Engineer: The target is a bacterial AMP-binding enzyme C-terminal domain-containing protein, possibly just one domain of it: MYTGDIGVVDEDGFLSIVDRKKDVIITGGFNVYPKEVDEVLYEHPKILEACTIGVPDDYRGETVKAYVVLKPGETVTAEEVIAFCREKLSPYKVPRQVAFISEMPKSAVGKILRRELRDMEMKRKSNASQGAEKTAAAAN

The starting binder is a nanobody of 113 residues: QVQLQESGGGLVQPGGSLRLSCAASGTSSLSYLLGWYRQAPGKERELVASIFDDGEALYAESVEGRFTISRDNVKNTLYLQMNSLKPEDTAMYYCRDFVTGSWGQGTQVTVSS

Predicted structure:
Amino acid sequence: MYTGDIGVVDEDGFLSIVDRKKDVIITGGFNVYPKEVDEVLYEHPKILEACTIGVPDDYRGETVKAYVVLKPGETVTAEEVIAFCREKLSPYKVPRQVAFISEMPKSAVGKILRRELRDMEMKRKSNASQGAEKTAAAAN
Amino acid sequence: QVQLQESGGGLVQPGGSLRLSCAASGTSSLSYLLGWYRQAPGKERELVASIFDDGEALYAESVEGRFTISRDNVKNTLYLQMNSLKPEDTAMYYCRDFVTGSWGQGTQVTVSS
Repeated sequence: MYTGDIGVVDEDGFLSIVDRKKDVIITGGFNVYPKEVDEVLYEHPKILEACTIGVPDDYRGETVKAYVVLKPGETVTAEEVIAFCREKLSPYKVPRQVAFISEMPKSAVGKILRRELRDMEMKRKSNASQGAEKTAAAAN
Repeated sequence: QVQLQESGGGLVQPGGSLRLSCAASGTSSLSYLLGWYRQAPGKERELVASIFDDGEALYAESVEGRFTISRDNVKNTLYLQMNSLKPEDTAMYYCRDFVTGSWGQGTQVTVSS
């Protein structure tokens, strides 16, 4: 059963808190849209594929994390990727974490499954003691 | 009952500076996540800067490098230092406590040429 964006619609047409947090990253009260970050990452000459998500953070509620697949034979550091983003994005949108993986999780039709990356992060967080969850409501 | 009270707004020339303050009254203290919003005439209220209890600060692109948010956890006060002010910074400025959902009443900042 595919269940991607199942939830409850709120005041502004927001889906349930779970699905809406996956579609927008809220860090320090600011909204970060993963697609905007991904578009910048795809401009990097060494990056083959990229997928940005929000991950739990003991201090910030969520932080921006980029999953990156490099083109064959290429090498780049997380710091270099972050610096590239810093030149093109407002500071609060820049990934704080970059993870390099060999391949993206994809559907049978080849679409990157952002949900699978979120699930991986949720499992990682549940295996470790979670810090206090911070509340950062979207702007009015 | 907690009330947030902004102060420090006023009229200033372009390129000038202002320092806004926000204090909690009553028995409540400010939470771990605070922010400054602004609302210009005819526009939606927008988040300008936010700050965590450890001092980490985030800024909207339009004010990065010109504004500095800070907090004094002993005095229970939030600040916004606004430098290099531009006419487009003209707005009513509000402080917000993200945990309680509380807002201040606002302080007007007017930057006129």

What is the site like?

Analyst: It spans target Thr27, Phe30 and Arg60 in strands, Pro91, Tyr92 and Lys93 in helical structure, and Gly28, Gly29, Asp58, Tyr59, Ser90 and Arg96 in loops. Every structure and outcome here is a prediction from a modeled interface, not a measurement. Numbering runs sequentially along each chain, with no antibody scheme. Each variant is compared with its parent, the best design so far.

Engineer: What comes of changing binder tyrosine 32 to phenylalanine and phenylalanine 52 to asparagine?

Analyst: These sit in the binding loops CDR1 and CDR2, with no assignable partners because the starting design has no reliable placement on the target. The variant scores below the parent and is not reliably placed either.

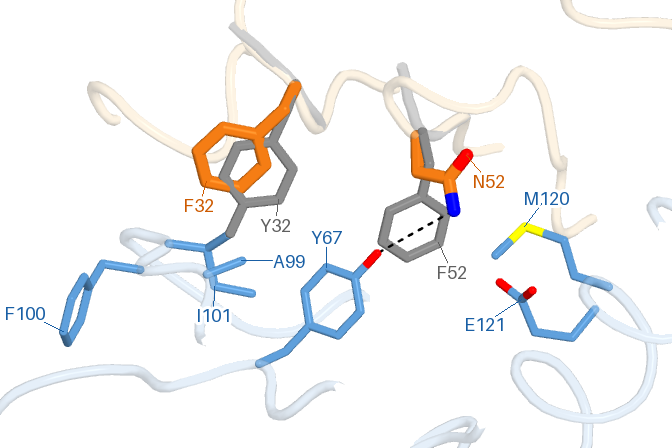
Tyrosine 32 to phenylalanine and phenylalanine 52 to asparagine, with old side chains gray, new ones orange, and target residues including Tyr67 and Phe100 blue. These views use one predicted model apiece and draw its polar contacts as dashes; the text follows the consensus of the predictions, so the two can differ.

Engineer: And binder arginine 96 to glutamate?

Analyst: This reverses a charge in CDR3, where the arginine's partners are unknown. It scores below the parent, and the docking stays too uncertain to say why.

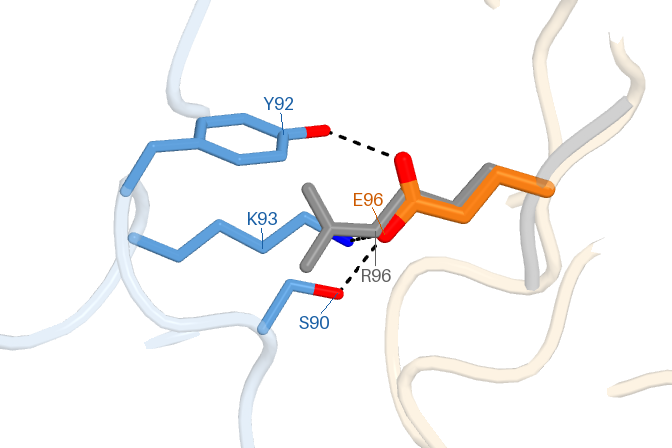
Binder arginine 96 to glutamate, overlaid beside target Ser90, Tyr92 and Lys93.

Engineer: What about aspartate 54 to serine, glutamate 56 to alanine, arginine 96 to glycine and phenylalanine 98 to histidine?

Analyst: The binder gives up two acids in CDR2, plus a positive charge and a phenyl ring in CDR3. The combination scores below the parent, with no dependable pose to interpret.

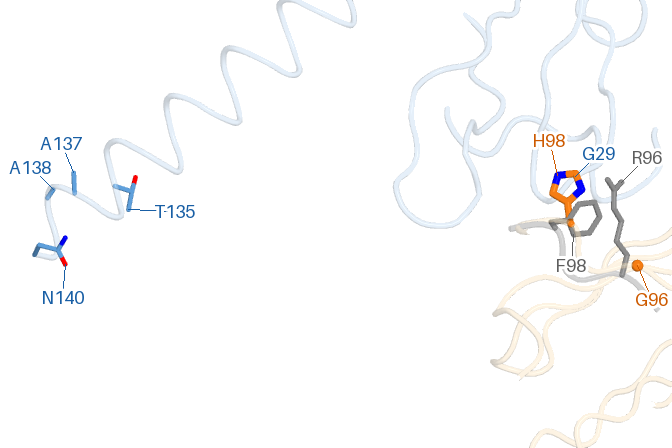
Phenylalanine 98 to histidine and arginine 96 to glycine, with target Gly29, Thr135 and Ala137.

Engineer: Suppose leucine 33 goes to tyrosine and leucine 58 to glutamate.

Analyst: That puts an aromatic ring in CDR1 and an acid in CDR2. The result scores below the parent. Neither the leucines nor their replacements have trustworthy contacts.

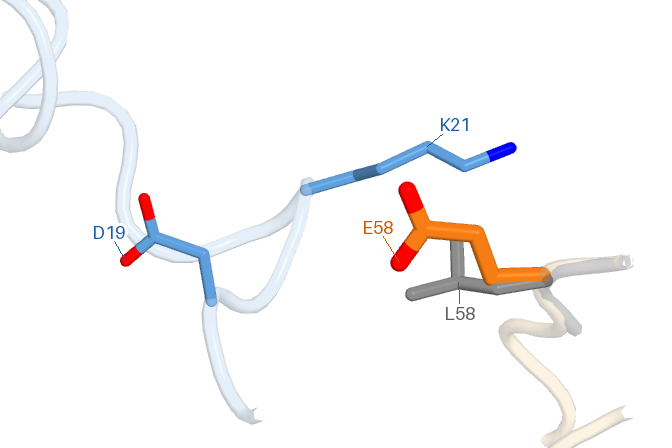
Leucine 58 to glutamate, overlaid beside target Asp19 and Lys21.

Engineer: How does the binder fare with serine 50 to threonine, phenylalanine 52 to leucine, tyrosine 59 to arginine and phenylalanine 98 to tyrosine?

Analyst: With three substitutions in CDR2 and one in CDR3, it scores below the parent. Its position on the target remains unresolved.

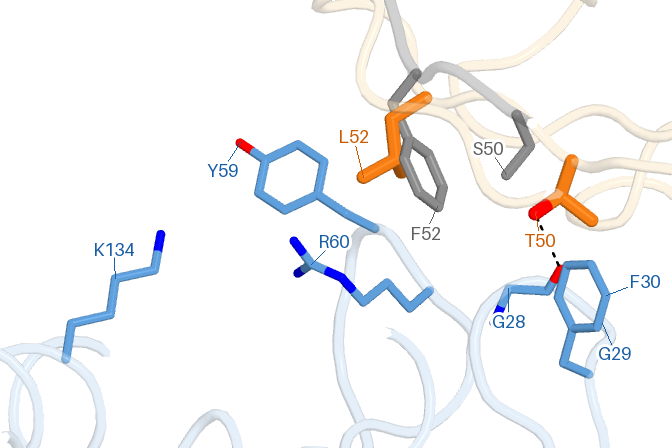
Phenylalanine 52 to leucine and serine 50 to threonine, with target Gly28, Phe30, Tyr59 and Arg60.

Engineer: And aspartate 54 to tyrosine with glutamate 56 to glutamine?

Analyst: Both CDR2 acids become neutral, and the variant scores below the parent. One of those charges may be useful, but without a credible pose that is only a guess.

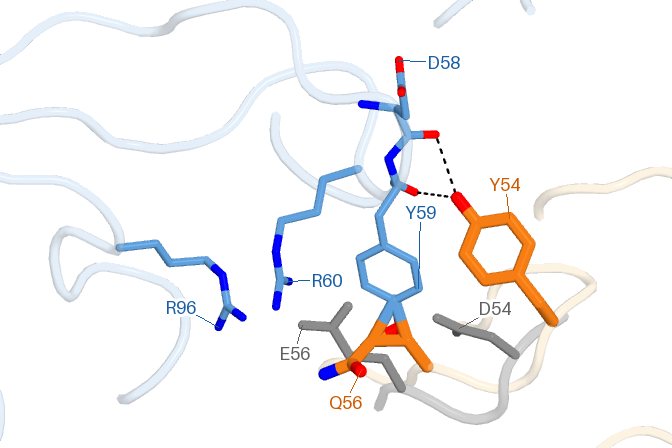
Glutamate 56 to glutamine and aspartate 54 to tyrosine, with target Asp58, Tyr59, Arg60 and Arg96.

Engineer: What does leucine 58 to glutamate do alone?

Analyst: Separated from the substitution at binder position 33, it also scores below the parent. No settled complex explains this, though it suggests that position 58 prefers leucine to an acid.

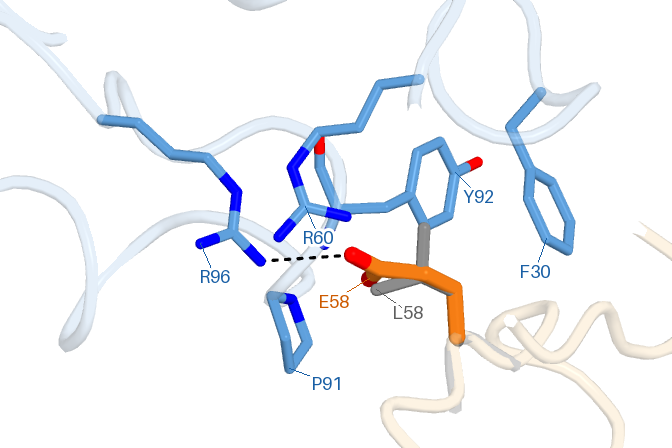
Leucine 58 to glutamate, overlaid beside target Phe30, Pro91 and Tyr92.

Engineer: How about serine 50 to isoleucine with phenylalanine 98 to tryptophan?

Analyst: These add bulk to CDR2 and CDR3. The pair scores below the parent and still finds no definite seat on the target.

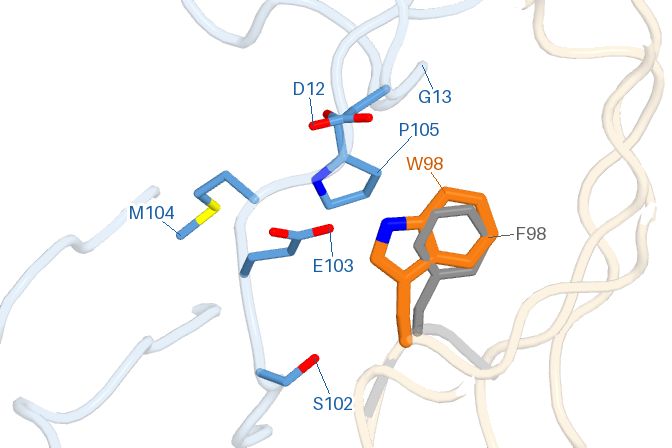
Phenylalanine 98 to tryptophan, overlaid beside target Asp12, Met104 and Pro105.

Engineer: And serine 50 to isoleucine by itself?

Analyst: Swapping the binder's small hydroxyl side chain for a branched hydrocarbon scores below the parent. The placement is again uncertain, and the starting design remains the parent.

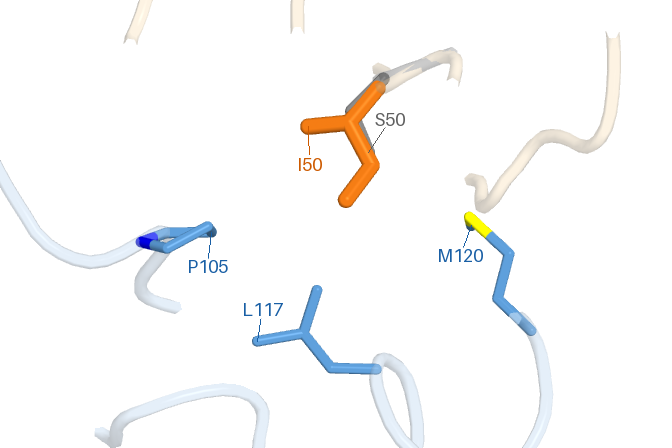
Serine 50 to isoleucine, overlaid beside target Pro105, Leu117 and Met120.

Engineer: What happens with phenylalanine 52 to tyrosine and threonine 100 to serine?

Analyst: Neither old residue, in CDR2 and CDR3 respectively, has known partners. This variant scores above the parent, and both substitutions carry forward. The binder now has a credible pose, with its Tyr52 lying against target Gly28 and Arg60 and hydrogen bonding to the Gly28 backbone. Glycine leaves its backbone accessible, so the added hydroxyl plausibly supplies an anchor. Binder Ser100 makes no consistent contact, but the two substitutions are not tested apart.

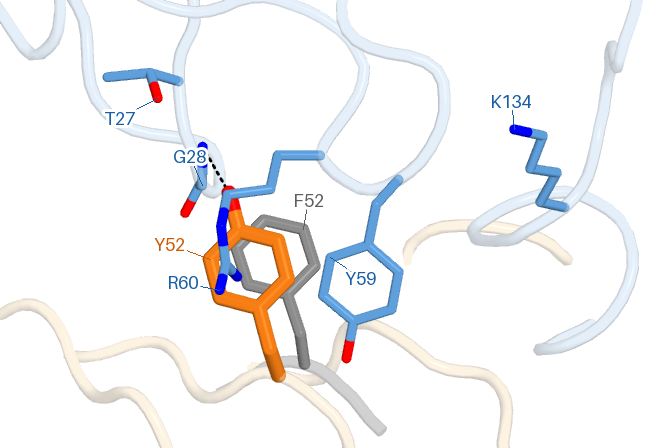
Phenylalanine 52 to tyrosine, with target Thr27, Gly28, Tyr59 and Arg60.

Engineer: What about binder tyrosine 32 to lysine?

Analyst: This CDR1 tyrosine only grazes target Tyr59 and Gly61. The lysine variant scores above the parent and takes its place. Lys32 rests against target Tyr59, probably because its long, flexible chain can settle along a ring that the stiffer tyrosine hardly reaches.

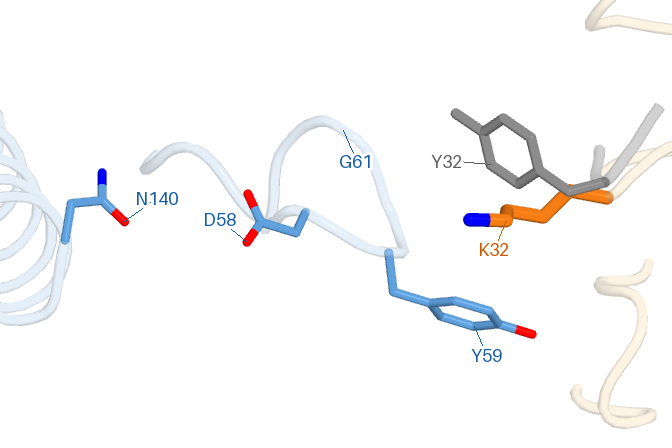
Tyrosine 32 to lysine, with target Asp58, Tyr59 and Gly61.

Engineer: Take lysine 32 to leucine, leucine 33 to serine, serine 50 to glycine and tyrosine 52 to arginine together.

Analyst: In the parent, Lys32 meets target Tyr59 and Leu33 meets target Gly28. Binder Ser50 and Tyr52 both hydrogen bond to the Gly28 backbone, and Tyr52 also sits against target Gly28, Tyr59 and Arg60. The variant scores far below the parent and loses its defined pose. Removing both hydroxyls and changing the surrounding packing likely dismantles the anchor, though no single substitution can be blamed.

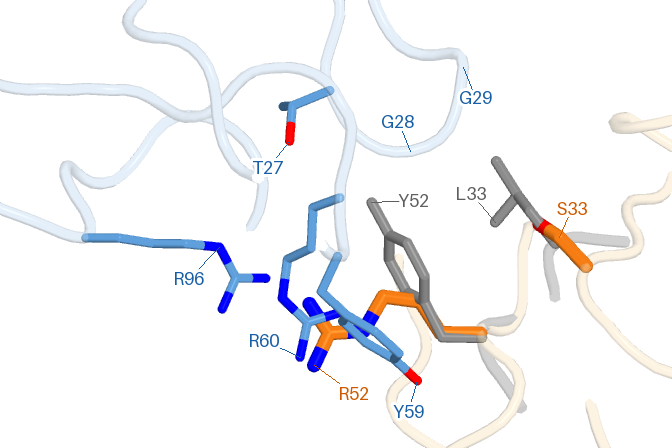
Tyrosine 52 to arginine and leucine 33 to serine, overlaid on the parent's pose beside target Gly28, Tyr59 and Arg60.

Engineer: And glutamate 56 to isoleucine with binder tyrosine 59 to lysine?

Analyst: In CDR2, Glu56 forms salt bridges with target Arg60 and Arg96, while the binder's Tyr59 brushes target Phe30 and Tyr92. The pair scores below the parent. Ile56 touches target Arg60 but cannot pair with its charge, and Lys59 stays as peripheral as the tyrosine. Binder Asp54 also loses its salt bridge to Arg60. Elsewhere, binder Lys32 gains a hydrogen bond to the target Asp58 backbone, and binder Leu58 shifts from target Gly28 to Thr27. The lost charge pairing probably outweighs the gains.

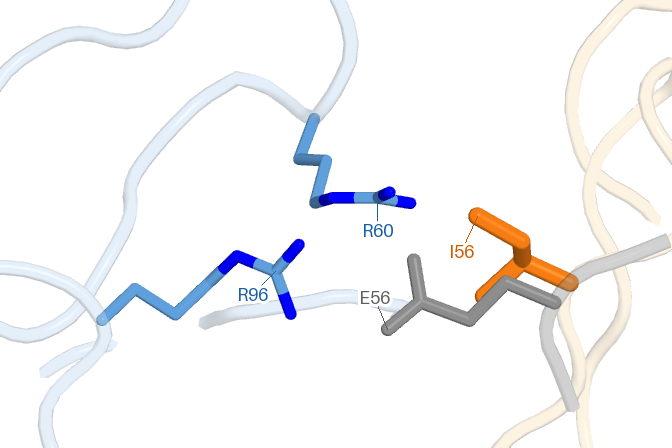
Glutamate 56 to isoleucine, with target Arg60 and Arg96.

Engineer: What of lysine 32 to tyrosine, leucine 33 to asparagine, glutamate 56 to arginine and leucine 58 to methionine?

Analyst: Binder Lys32 and Leu33 contact target Tyr59 and Gly28 respectively, Glu56 pairs with the target arginines, and Leu58 nestles against target Gly28, Phe30 and Tyr92. This set scores far below the parent, with no reliable placement left. An arginine facing target Arg60 and Arg96 would be expected to repel them, but the other substitutions may share the cost.

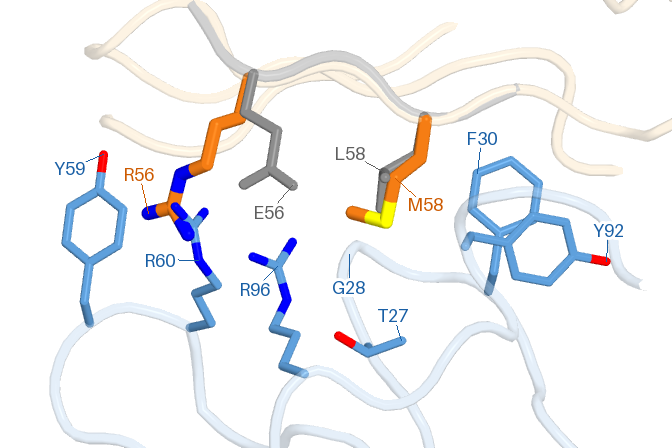
Leucine 58 to methionine and glutamate 56 to arginine, overlaid on the parent's pose beside target Phe30, Arg60, Tyr92 and Arg96.

Engineer: How does the binder do with aspartate 54 to serine, tyrosine 59 to histidine, phenylalanine 98 to leucine and valine 99 to aspartate?

Analyst: Asp54 lies against target Tyr59, makes a backbone hydrogen bond to it and forms a salt bridge with target Arg60. Binder Tyr59 skims target Phe30 and Tyr92. In CDR3, Phe98 contacts target Gly29 and Val99 has no lasting partner. The variant scores above the parent, so all four substitutions are kept.

Ser54 gives up the salt bridge but retains the contacts with target Tyr59 and adds a hydrogen bond to it. His59 remains marginal, Leu98 only grazes target Gly28 and Gly29, and Asp99 has no regular contact. Framework Ala60 now meets target Phe30, while binder Leu58 leaves Gly28. The new hydrogen bond and packing may explain the gain, but the credit belongs to the set.

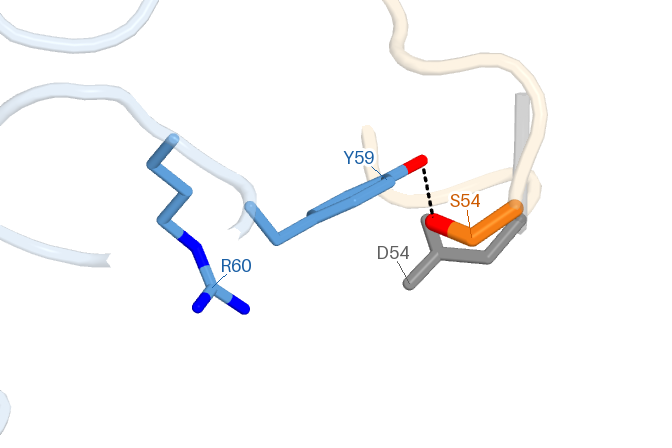
Aspartate 54 to serine, with target Tyr59 and Arg60.

Engineer: And binder histidine 59 to methionine?

Analyst: The histidine is in light contact with target Phe30 and Tyr92. The variant scores about level with the parent, so His59 stays. Methionine makes the same glancing contacts, suggesting that this side chain contributes little.

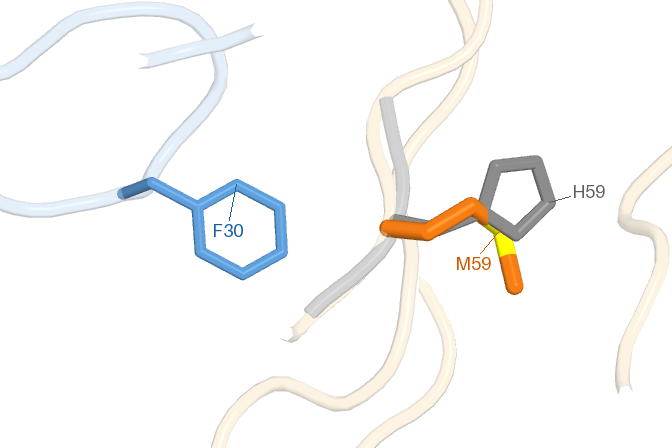
Histidine 59 to methionine, with target Phe30.

Engineer: What about binder leucine 58 to lysine?

Analyst: Leu58 sits against target Phe30 and Tyr92. With lysine there, the design scores far below the parent and can no longer be placed with confidence. That aromatic patch probably suits a compact hydrocarbon and offers a charge little compensation for shedding water, which also fits the earlier glutamate result.

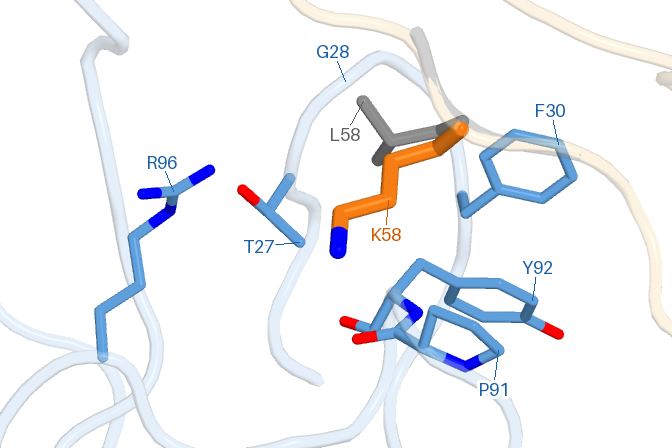
Leucine 58 to lysine, overlaid on the parent's pose beside target Phe30, Pro91 and Tyr92.

Engineer: Which design is best overall?

Analyst: It is the current parent: QVQLQESGGGLVQPGGSLRLSCAASGTSSLSKLLGWYRQAPGKERELVASIYDSGEALHAESVEGRFTISRDNVKNTLYLQMNSLKPEDTAMYYCRDLDSGSWGQGTQVTVSS

It carries Lys32, Tyr52, Ser54, His59, Leu98, Asp99 and Ser100 as its substituted residues. It scores far above the start, and its predicted interface is moderately confident.

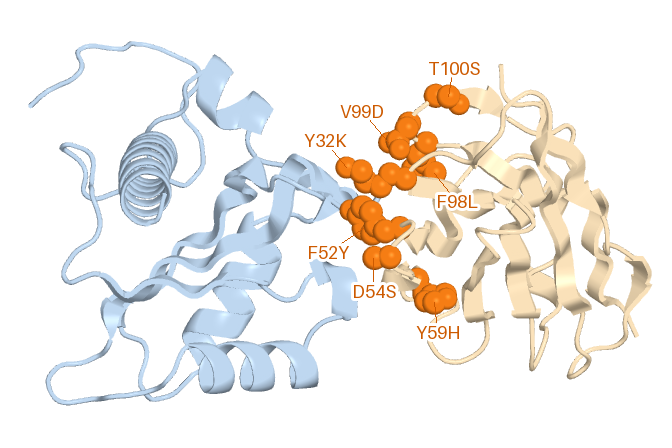
The whole final complex, with the target pale blue, the binder pale orange and side chains that differ from the start as orange spheres.

Engineer: So what does this target want from a binder?

Analyst: The predictions favor an interface led by CDR2. Hydroxyl side chains at binder positions 50 and 52, a small serine and an aromatic tyrosine, reach the backbone of target Gly28, with Leu33 alongside. Binder Lys32, Asp53 and Ser54 hydrogen bond to target Tyr59. An acid at binder position 56 matches target Arg60 and Arg96, and leucine at 58 covers target Phe30 and Tyr92.

The framework takes part too, although no variant tests it. Its Leu47 and Ala60 meet target Phe30, Glu61 pairs with target Ser90 and Lys93, and Glu64 rests on target Pro91. CDR3 and binder position 59 make little direct contact.

The clearest thing to avoid is a charge at binder position 58. The predictions also disfavor isoleucine at 50 and, on evidence from combined substitutions, losing the acid at 56 or the hydroxyls that face target Gly28.